# Reshaping a minibinder against a Kutzneria plasmid activator

The target was a plasmid replication, integration and excision activator from Kutzneria, possibly just one domain of it. Its site combined an N-terminal stretch, a short helix and neighbouring strands, offering aromatic rings, prolines and charged side chains.

Target sequence: MPAPQDVRFFVEFDEWFPQGLFLMGEITQVFEYQSQEDRAKGRPVRPMVDPVTGLNIYRGQCSDPAAEKAREQVVTVEFLAKVQPVPPAAVAPNVPVRAVVLEGMTVRPRPESSGQAKWLVYQVRATGLRGVQTGGGSSGRSRAGGESAGAEKSAA

Starting binder: NEEKEKLEKAKEKVRKIVEKMKEEIKKGFSVKRFKEFFKEVYDIAGDNEEFLLELAKIVYEAKQ

In silico complex, binder last:
Amino acid sequence: MPAPQDVRFFVEFDEWFPQGLFLMGEITQVFEYQSQEDRAKGRPVRPMVDPVTGLNIYRGQCSDPAAEKAREQVVTVEFLAKVQPVPPAAVAPNVPVRAVVLEGMTVRPRPESSGQAKWLVYQVRATGLRGVQTGGGSSGRSRAGGESAGAEKSAA
Amino acid sequence: NEEKEKLEKAKEKVRKIVEKMKEEIKKGFSVKRFKEFFKEVYDIAGDNEEFLLELAKIVYEAKQ
Repeated sequence: MPAPQDVRFFVEFDEWFPQGLFLMGEITQVFEYQSQEDRAKGRPVRPMVDPVTGLNIYRGQCSDPAAEKAREQVVTVEFLAKVQPVPPAAVAPNVPVRAVVLEGMTVRPRPESSGQAKWLVYQVRATGLRGVQTGGGSSGRSRAGGESAGAEKSAA
Repeated sequence: NEEKEKLEKAKEKVRKIVEKMKEEIKKGFSVKRFKEFFKEVYDIAGDNEEFLLELAKIVYEAKQ
């Protein structure tokens, strides 16, 4: 991997999220803001595109169970992709939570504040995601994806 | 002139943090310690991305 040219750099998913990462709800496409003038002129809504890669940007809200501070438990992941990323199956029926592994993962430290509190957040980006293998399958190359939606949940 | 001296003192503090980070990464990478080092740099230099980029390069070098 090339050396970083800005504060964004590659990290290993298992090191950054040692207890995994859980996608809450859906991944949605990000669009450019439209001004009131643009709407009045009938201009189309444009997908937000990363200027470096030319890829569309999508967002998913995730939960990091290893986070100790409440503000770090929610992780917004941005996906850079040509098409809508497809999340894996839910961890359980009727529970819209999906265990994910981020591919091509990078982070960028950014300052953030709320009122007088200040902290660093780490903007997380990925180029894709995949499901978590359940059970002891070390050769976790899932070829099909046509398995039933009742995908396995971790043993608790 | 005072601003130059303040900047040079900040650079020296950041370099000490960088050296400490290099030492700790040799013993094993920790995301918690990594975040703490970035926080220390942020407390010294604020939004100065040059210093934050320097830390990012150290992480990259340590993980080759």

All structures and outcomes here were computed, and none was tested experimentally.

The 64-residue binder met the site mainly through helices 2 and 3. Each variant introduced replacements into the template, the best design up to that point.

## Variant 1

Predicted affinity after V31E, E49I and L52V stood below the template's. No reliable binding mode emerged. V31E put charge where valine had touched target E15 and W16, and E49I removed the acid that paired with target R108; either could have been costly.

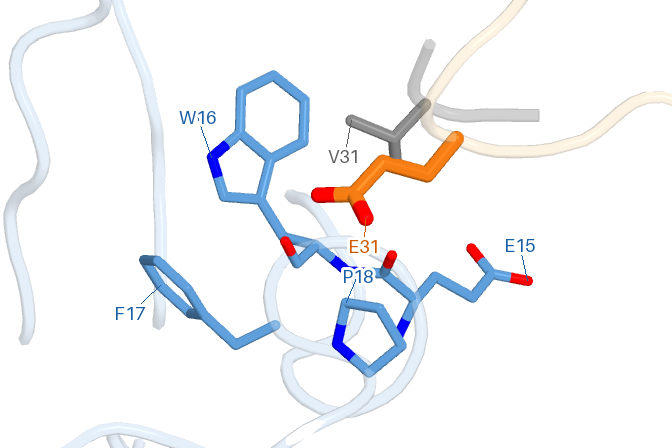
V31E overlaid on the template's pose near target E15 and W16, with the old side chain gray, the new orange and target residues blue. These views use one predicted model apiece and draw its polar contacts as dashes; a bond that most other predictions lack is treated as absent in the text.

## Variant 2

For this binder, K35Y, E49T, L52M and K57R were predicted to hinder binding. The variant could not be placed with confidence. Threonine could not keep the salt bridge to target R108, while tyrosine changed the side chain facing target W16 and Y122.

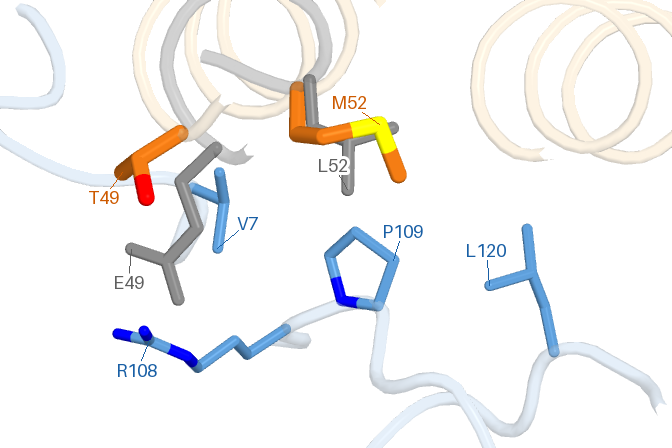
E49T and L52M overlaid on the template's pose, with target V7, R108, P109 and L120.

## Variant 3

Of the template and the Y42F variant, the better predicted binder was the variant, by far. Helix 2's phenylalanine kept target P111 and L120 and added W119. Dropping the hydroxyl probably suited this largely nonpolar patch, where burying an unpaired polar group would be costly. Binder K57 also gained a hydrogen bond to target Q5. Y42F was carried forward.

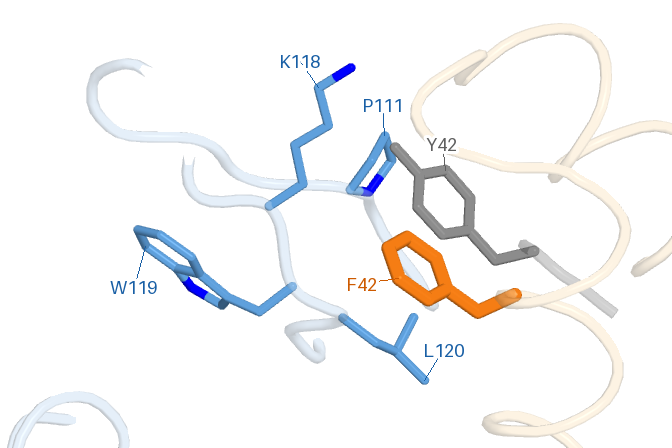
Y42F with target P111, K118, W119 and L120.

## Variant 4

Modelled affinity after F29I, F42Y, E49Y and Q64L fell far below the template's, and the docking became uncertain. The hydroxyl returned to position 42, and position 49 lost the charge that had engaged target R108 and R110. Both were plausible liabilities.

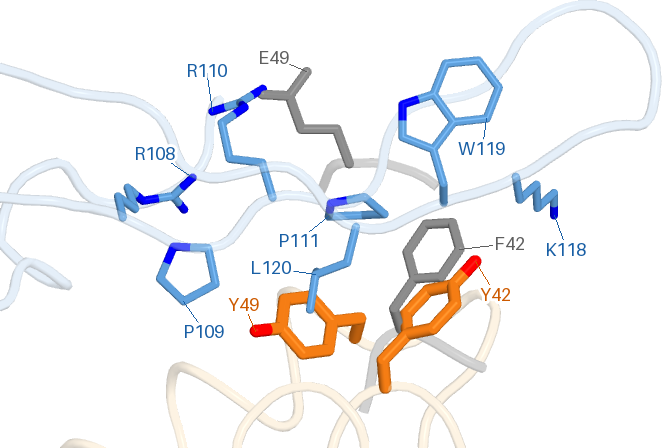
F42Y and E49Y with target R108, R110, P111 and W119.

## Variant 5

Together, V31L, F34H and D47G greatly hindered predicted binding. Leucine kept valine's partners, target E15 and W16. Histidine only grazed target F9 and lost W16, while glycine, in the loop between helices 2 and 3, gave up a salt bridge to target K118. No single cause could be separated.

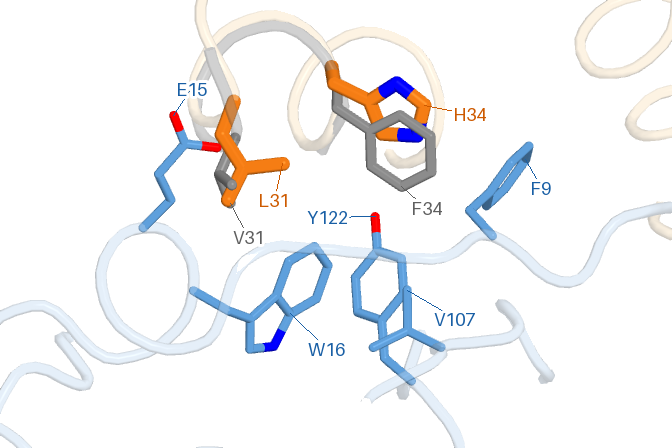
V31L and F34H with target F9, E15 and W16.

## Variant 6

Between the template and the K35P, F38Y, N48L, E49M variant, the prediction strongly favored the template. No dependable complex was found. Proline probably disturbed helix 2 where it met target W16 and Y122, and methionine could not pair with the target's arginines.

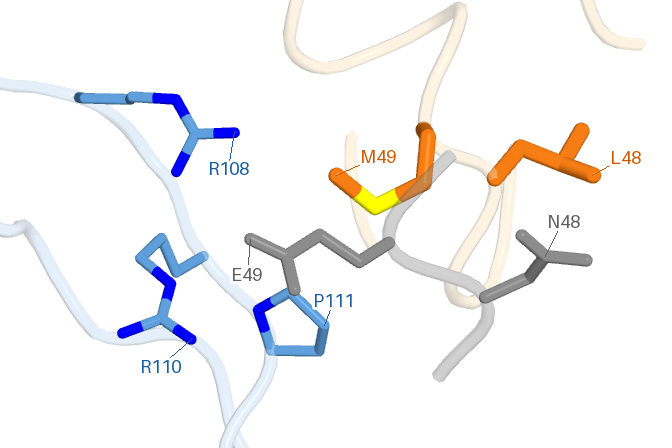
E49M and N48L overlaid on the template's pose, with target R108, R110 and P111.

## Variant 7

Computed affinity after K57L stood below the template's. On helix 3, lysine had touched target A3, Q5 and V7 and hydrogen-bonded to Q5; leucine kept only V7. Binder Y60 also lost target A3 and P4. A long, polar-tipped side chain seemed better suited to this edge.

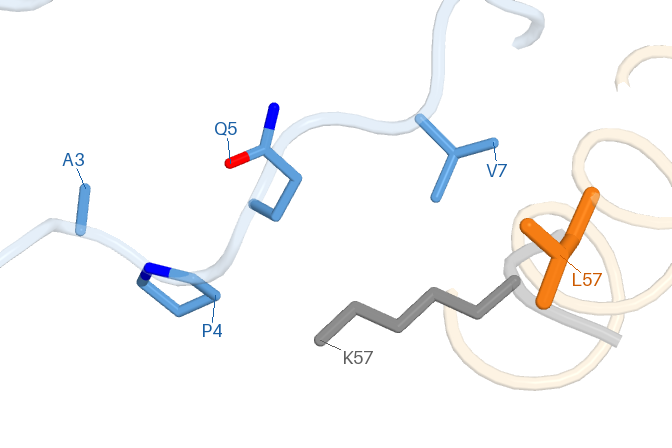
K57L with target A3, P4, Q5 and V7.

## Variant 8

For this binder, F29Q, K35Y and N48Y were expected to hinder binding severely. The model found no convincing placement. Loop positions 29 and 48 had contributed little contact, so suspicion fell on replacing the flexible lysine beside target W16 and Y122 with a ring.

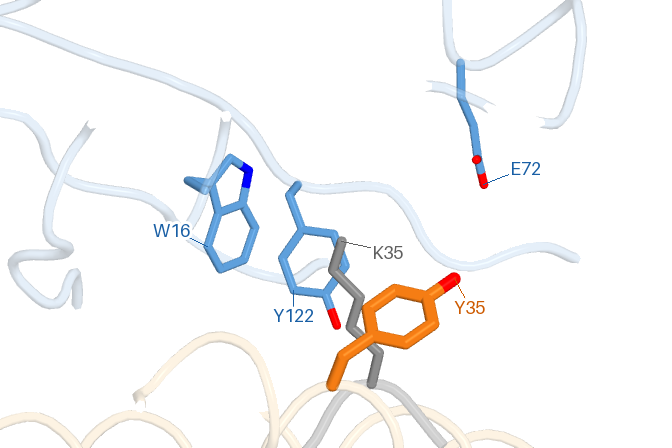
K35Y with target W16, E72 and Y122.

## Variant 9

Of the template and the F38Y, L52G, L53A, E61D variant, the template was the better predicted binder. Tyrosine kept target F9 and P109, but glycine gave up R110 and P111, alanine scarcely reached V7, and aspartate lost a hydrogen bond to A3's backbone. The binder moved, perhaps because helix 3 had been stripped of supporting side chains.

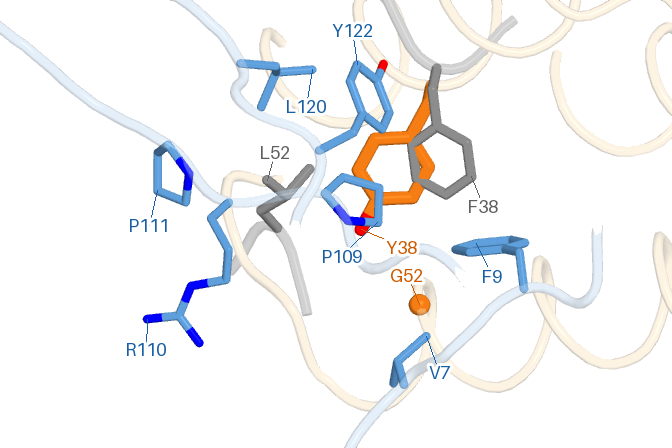
F38Y and L52G with target F9, P109, R110 and P111.

## Variant 10

Predicted affinity after F38N, E49P and Q64M stood far below the template's, with no trustworthy placement. Asparagine offered a small polar group where a ring had covered target F9 and P109. Proline removed the salt bridges to target R108 and R110.

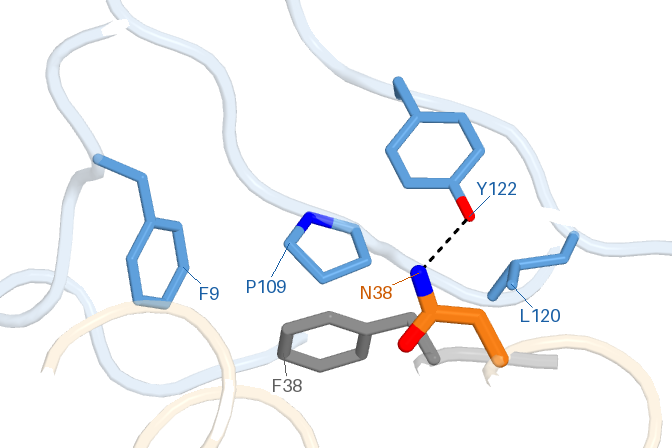
F38N with target F9, P109, L120 and Y122.

## Variant 11

In combination, A45L, K57R and V59I helped predicted binding. Isoleucine stayed against target F9, L45 made no lasting target contact, and arginine lost the bond to target Q5. Any benefit may have been indirect: binder F29 gained target V11, and V31 formed a backbone hydrogen bond to target E15. All three replacements entered the template.

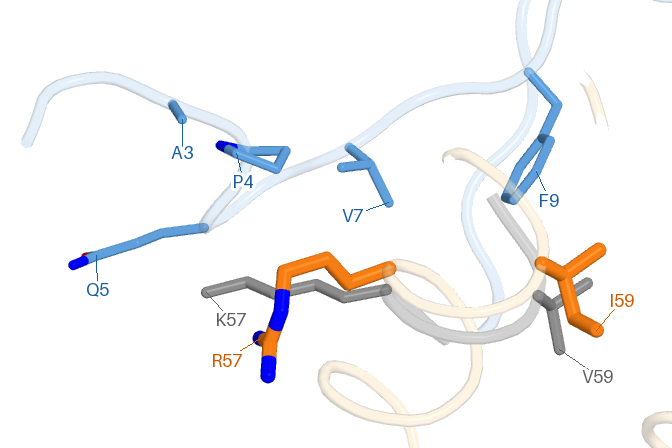
K57R and V59I with target P4, Q5, V7 and F9.

## Variant 12

Comparing the F34L, F42L, R57A variant with the template, the model greatly preferred the template. L34 retained only target F9, L42 lost target P111 and L120, and A57 merely brushed target V7. Leucine at 42 may have been too small to span its patch, though it was not tested alone.

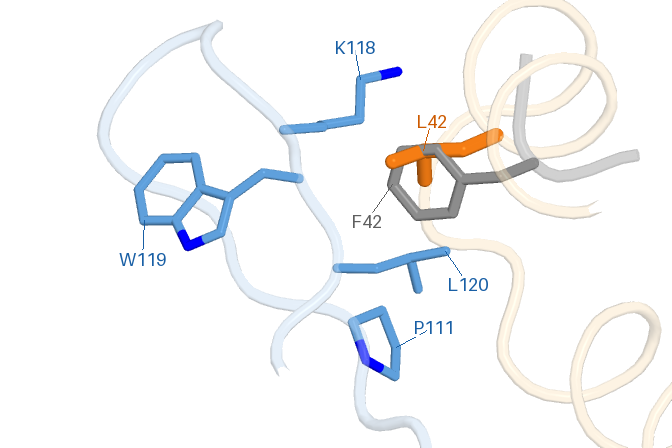
F42L with target P111, K118, W119 and L120.

## Variant 13

Expected affinity after K35R, F38I, F42W and I59L lay far below the template's. Arginine kept target W16 and Y122, tryptophan lost K118, and I38 and L59 gained partners. However, the binder settled differently, with E49 leaving target P111 and L52 leaving R110. New contacts evidently did not guarantee a better fit.

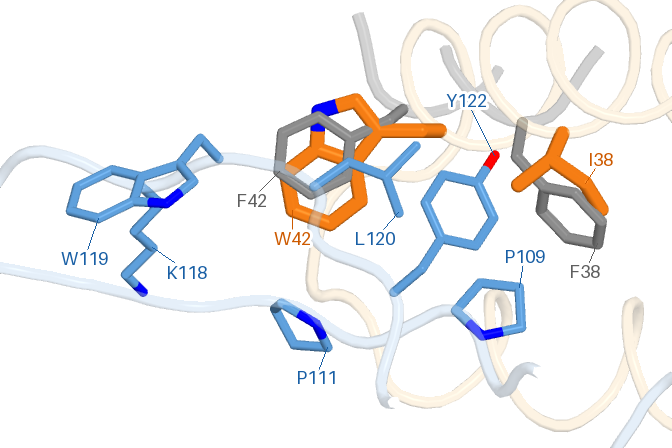
F42W and F38I with target P109, P111, W119 and L120.

## Variant 14

For this binder, K32E, K35L and E49F were predicted to hinder binding greatly. Its position became unreliable. K32E put an acid near target E15, inviting repulsion, K35L removed a positive charge, and E49F set a bulky ring where glutamate had touched target P111.

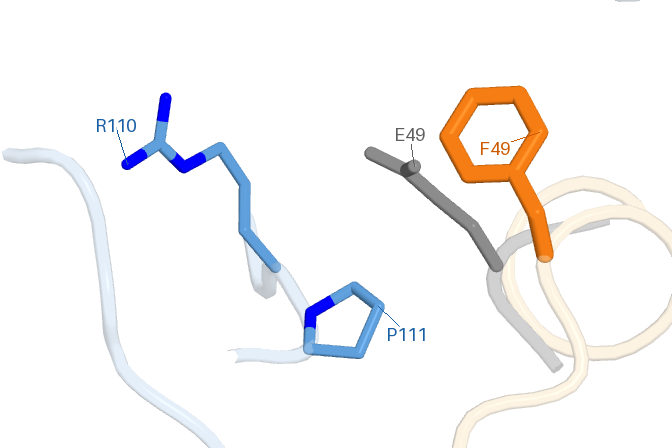
E49F with target R110 and P111.

## Variant 15

Of the template and the K39Q, D47M, L53N, K63R variant, the variant was the better predicted binder. Glutamine settled against target L120, asparagine hydrogen-bonded to D6 and R108, and arginine to F10's backbone. These gains may have outweighed methionine's loss of the salt bridge to target K118. All four were kept.

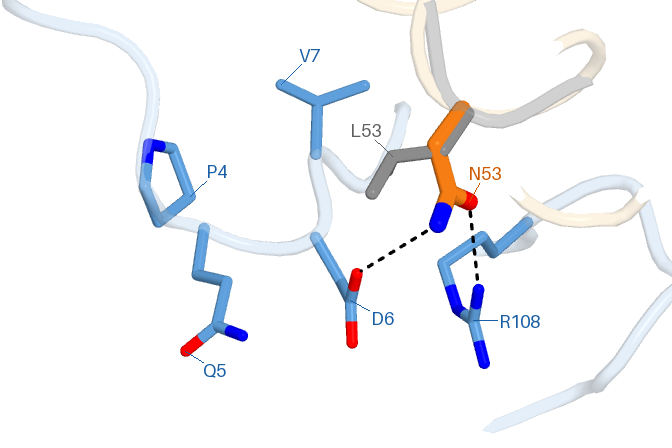
L53N with target Q5, D6, V7 and R108.

## Variant 16

Modelled affinity after F29V, Y60V and Q64M stood far below the template's. V29 lost target V11, and V60 lost V7 and F9. Although M64 reached target F9, the binder repositioned and E49 parted from target R108. The two rings had probably helped seat it.

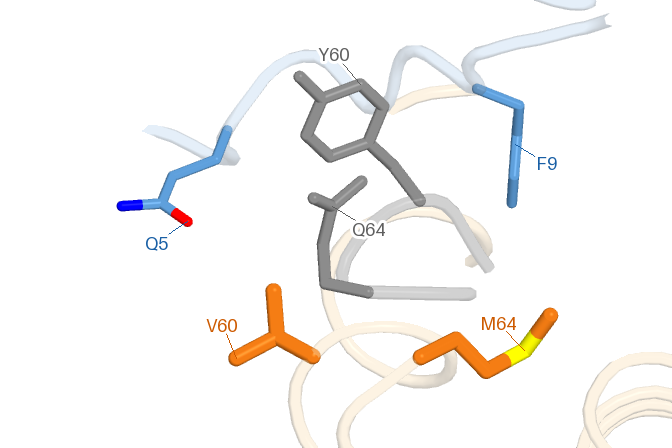
Y60V and Q64M with target Q5 and F9, the old binder overlaid on the new pose.

## Variant 17

Together, the binder replacements E12K, E24D and F34A helped predicted binding. The first two, on helix 1, stayed clear of the target, and alanine surrendered target F9, W16, V107 and Y122. Meanwhile, binder F38 regained target F9 and K35 formed a salt bridge with target E72. The vacated space may have let neighbours settle, but the contacts did not establish the cause. All three were carried forward.

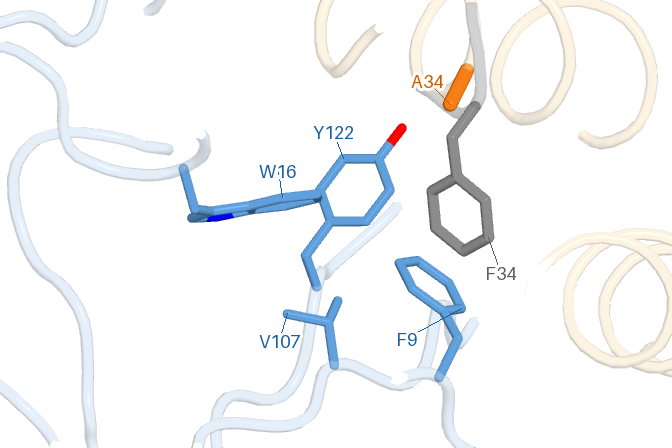
F34A with target F9, W16, V107 and Y122.

## Variant 18

Between the template and the V31T, K35R, F38N variant, the prediction favored the template by a wide margin. The complex was poorly defined. Threonine brought polarity beside target W16, and asparagine removed the ring spanning F9, P109 and Y122. Arginine preserved charge but perhaps not lysine's fit.

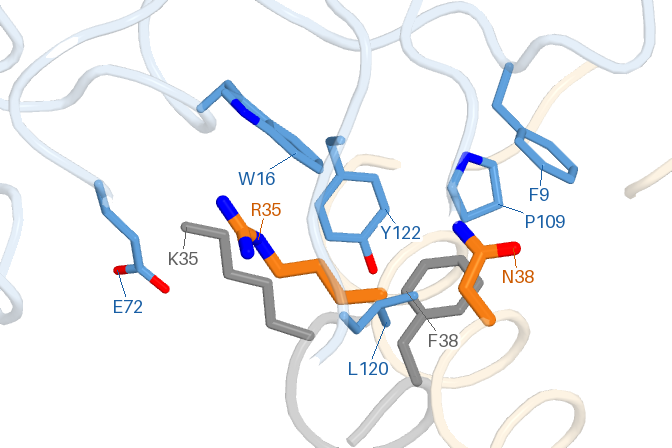
F38N and K35R with target F9, W16, E72 and Y122.

## Variant 19

Predicted affinity after K35Y, M47I and N53D stood far below the template's, without a credible binding mode. Tyrosine could not keep the salt bridge to target E72. Branched isoleucine may have fitted poorly where methionine had lain along target P111, E112, S113 and K118.

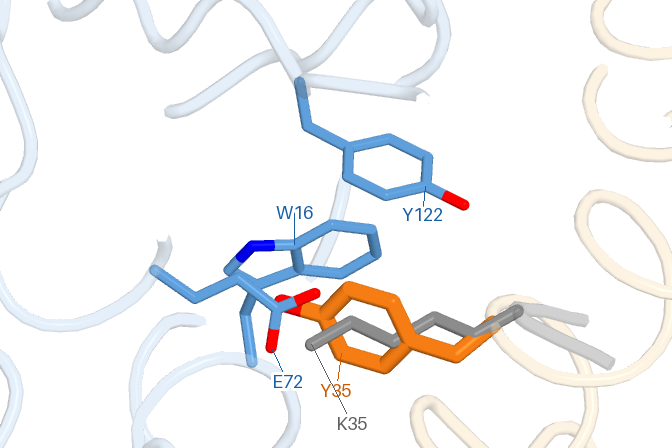
K35Y with target W16, E72 and Y122.

## The final design and what the target favored

Variant 17 was the best overall, with a confidently modelled interface and far better predicted binding than the start. It carried E12K, E24D, F34A, K39Q, Y42F, A45L, D47M, L53N, K57R, V59I and K63R.

Final binder: NEEKEKLEKAKKKVRKIVEKMKEDIKKGFSVKRAKEFFQEVFDILGMNEEFLNELARIIYEARQ

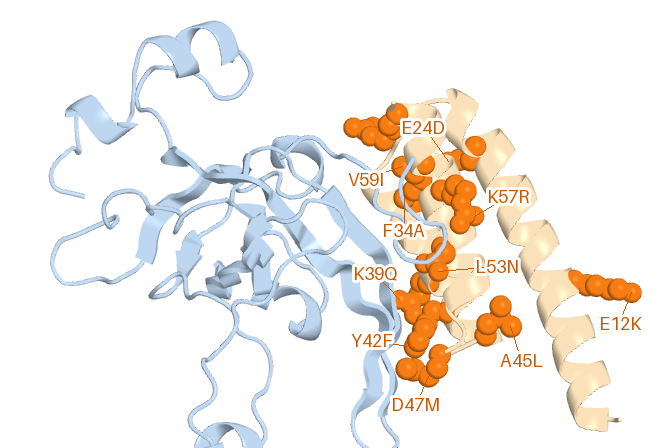
The final complex, target pale blue and binder pale orange, with side chains that differ from the start as orange spheres.

The predictions favored nonpolar cover for the target's rings and prolines. The clearest case was binder F42 against target P111, W119 and L120. Binder F29, F38, A56, I59 and Y60 gathered around target F9, V31 met W16, and M47 and L52 lay against P111. Position 34 needed no ring in the final setting.

Around this core, the predictions favored complementary polar groups. Binder K35 paired with target E72 while touching W16 and Y122, E49 paired with R108 and R110, R63 with E15 and F10's backbone, and Q39 hydrogen-bonded to K69.

Isolated replacements argued against tyrosine at 42 and leucine at 57. Every variant that replaced binder V31, K35, F38 or E49 also fared worse, as did the one shrinking F29 and Y60. Those changes always came in combination, so the predictions advised against them more tentatively.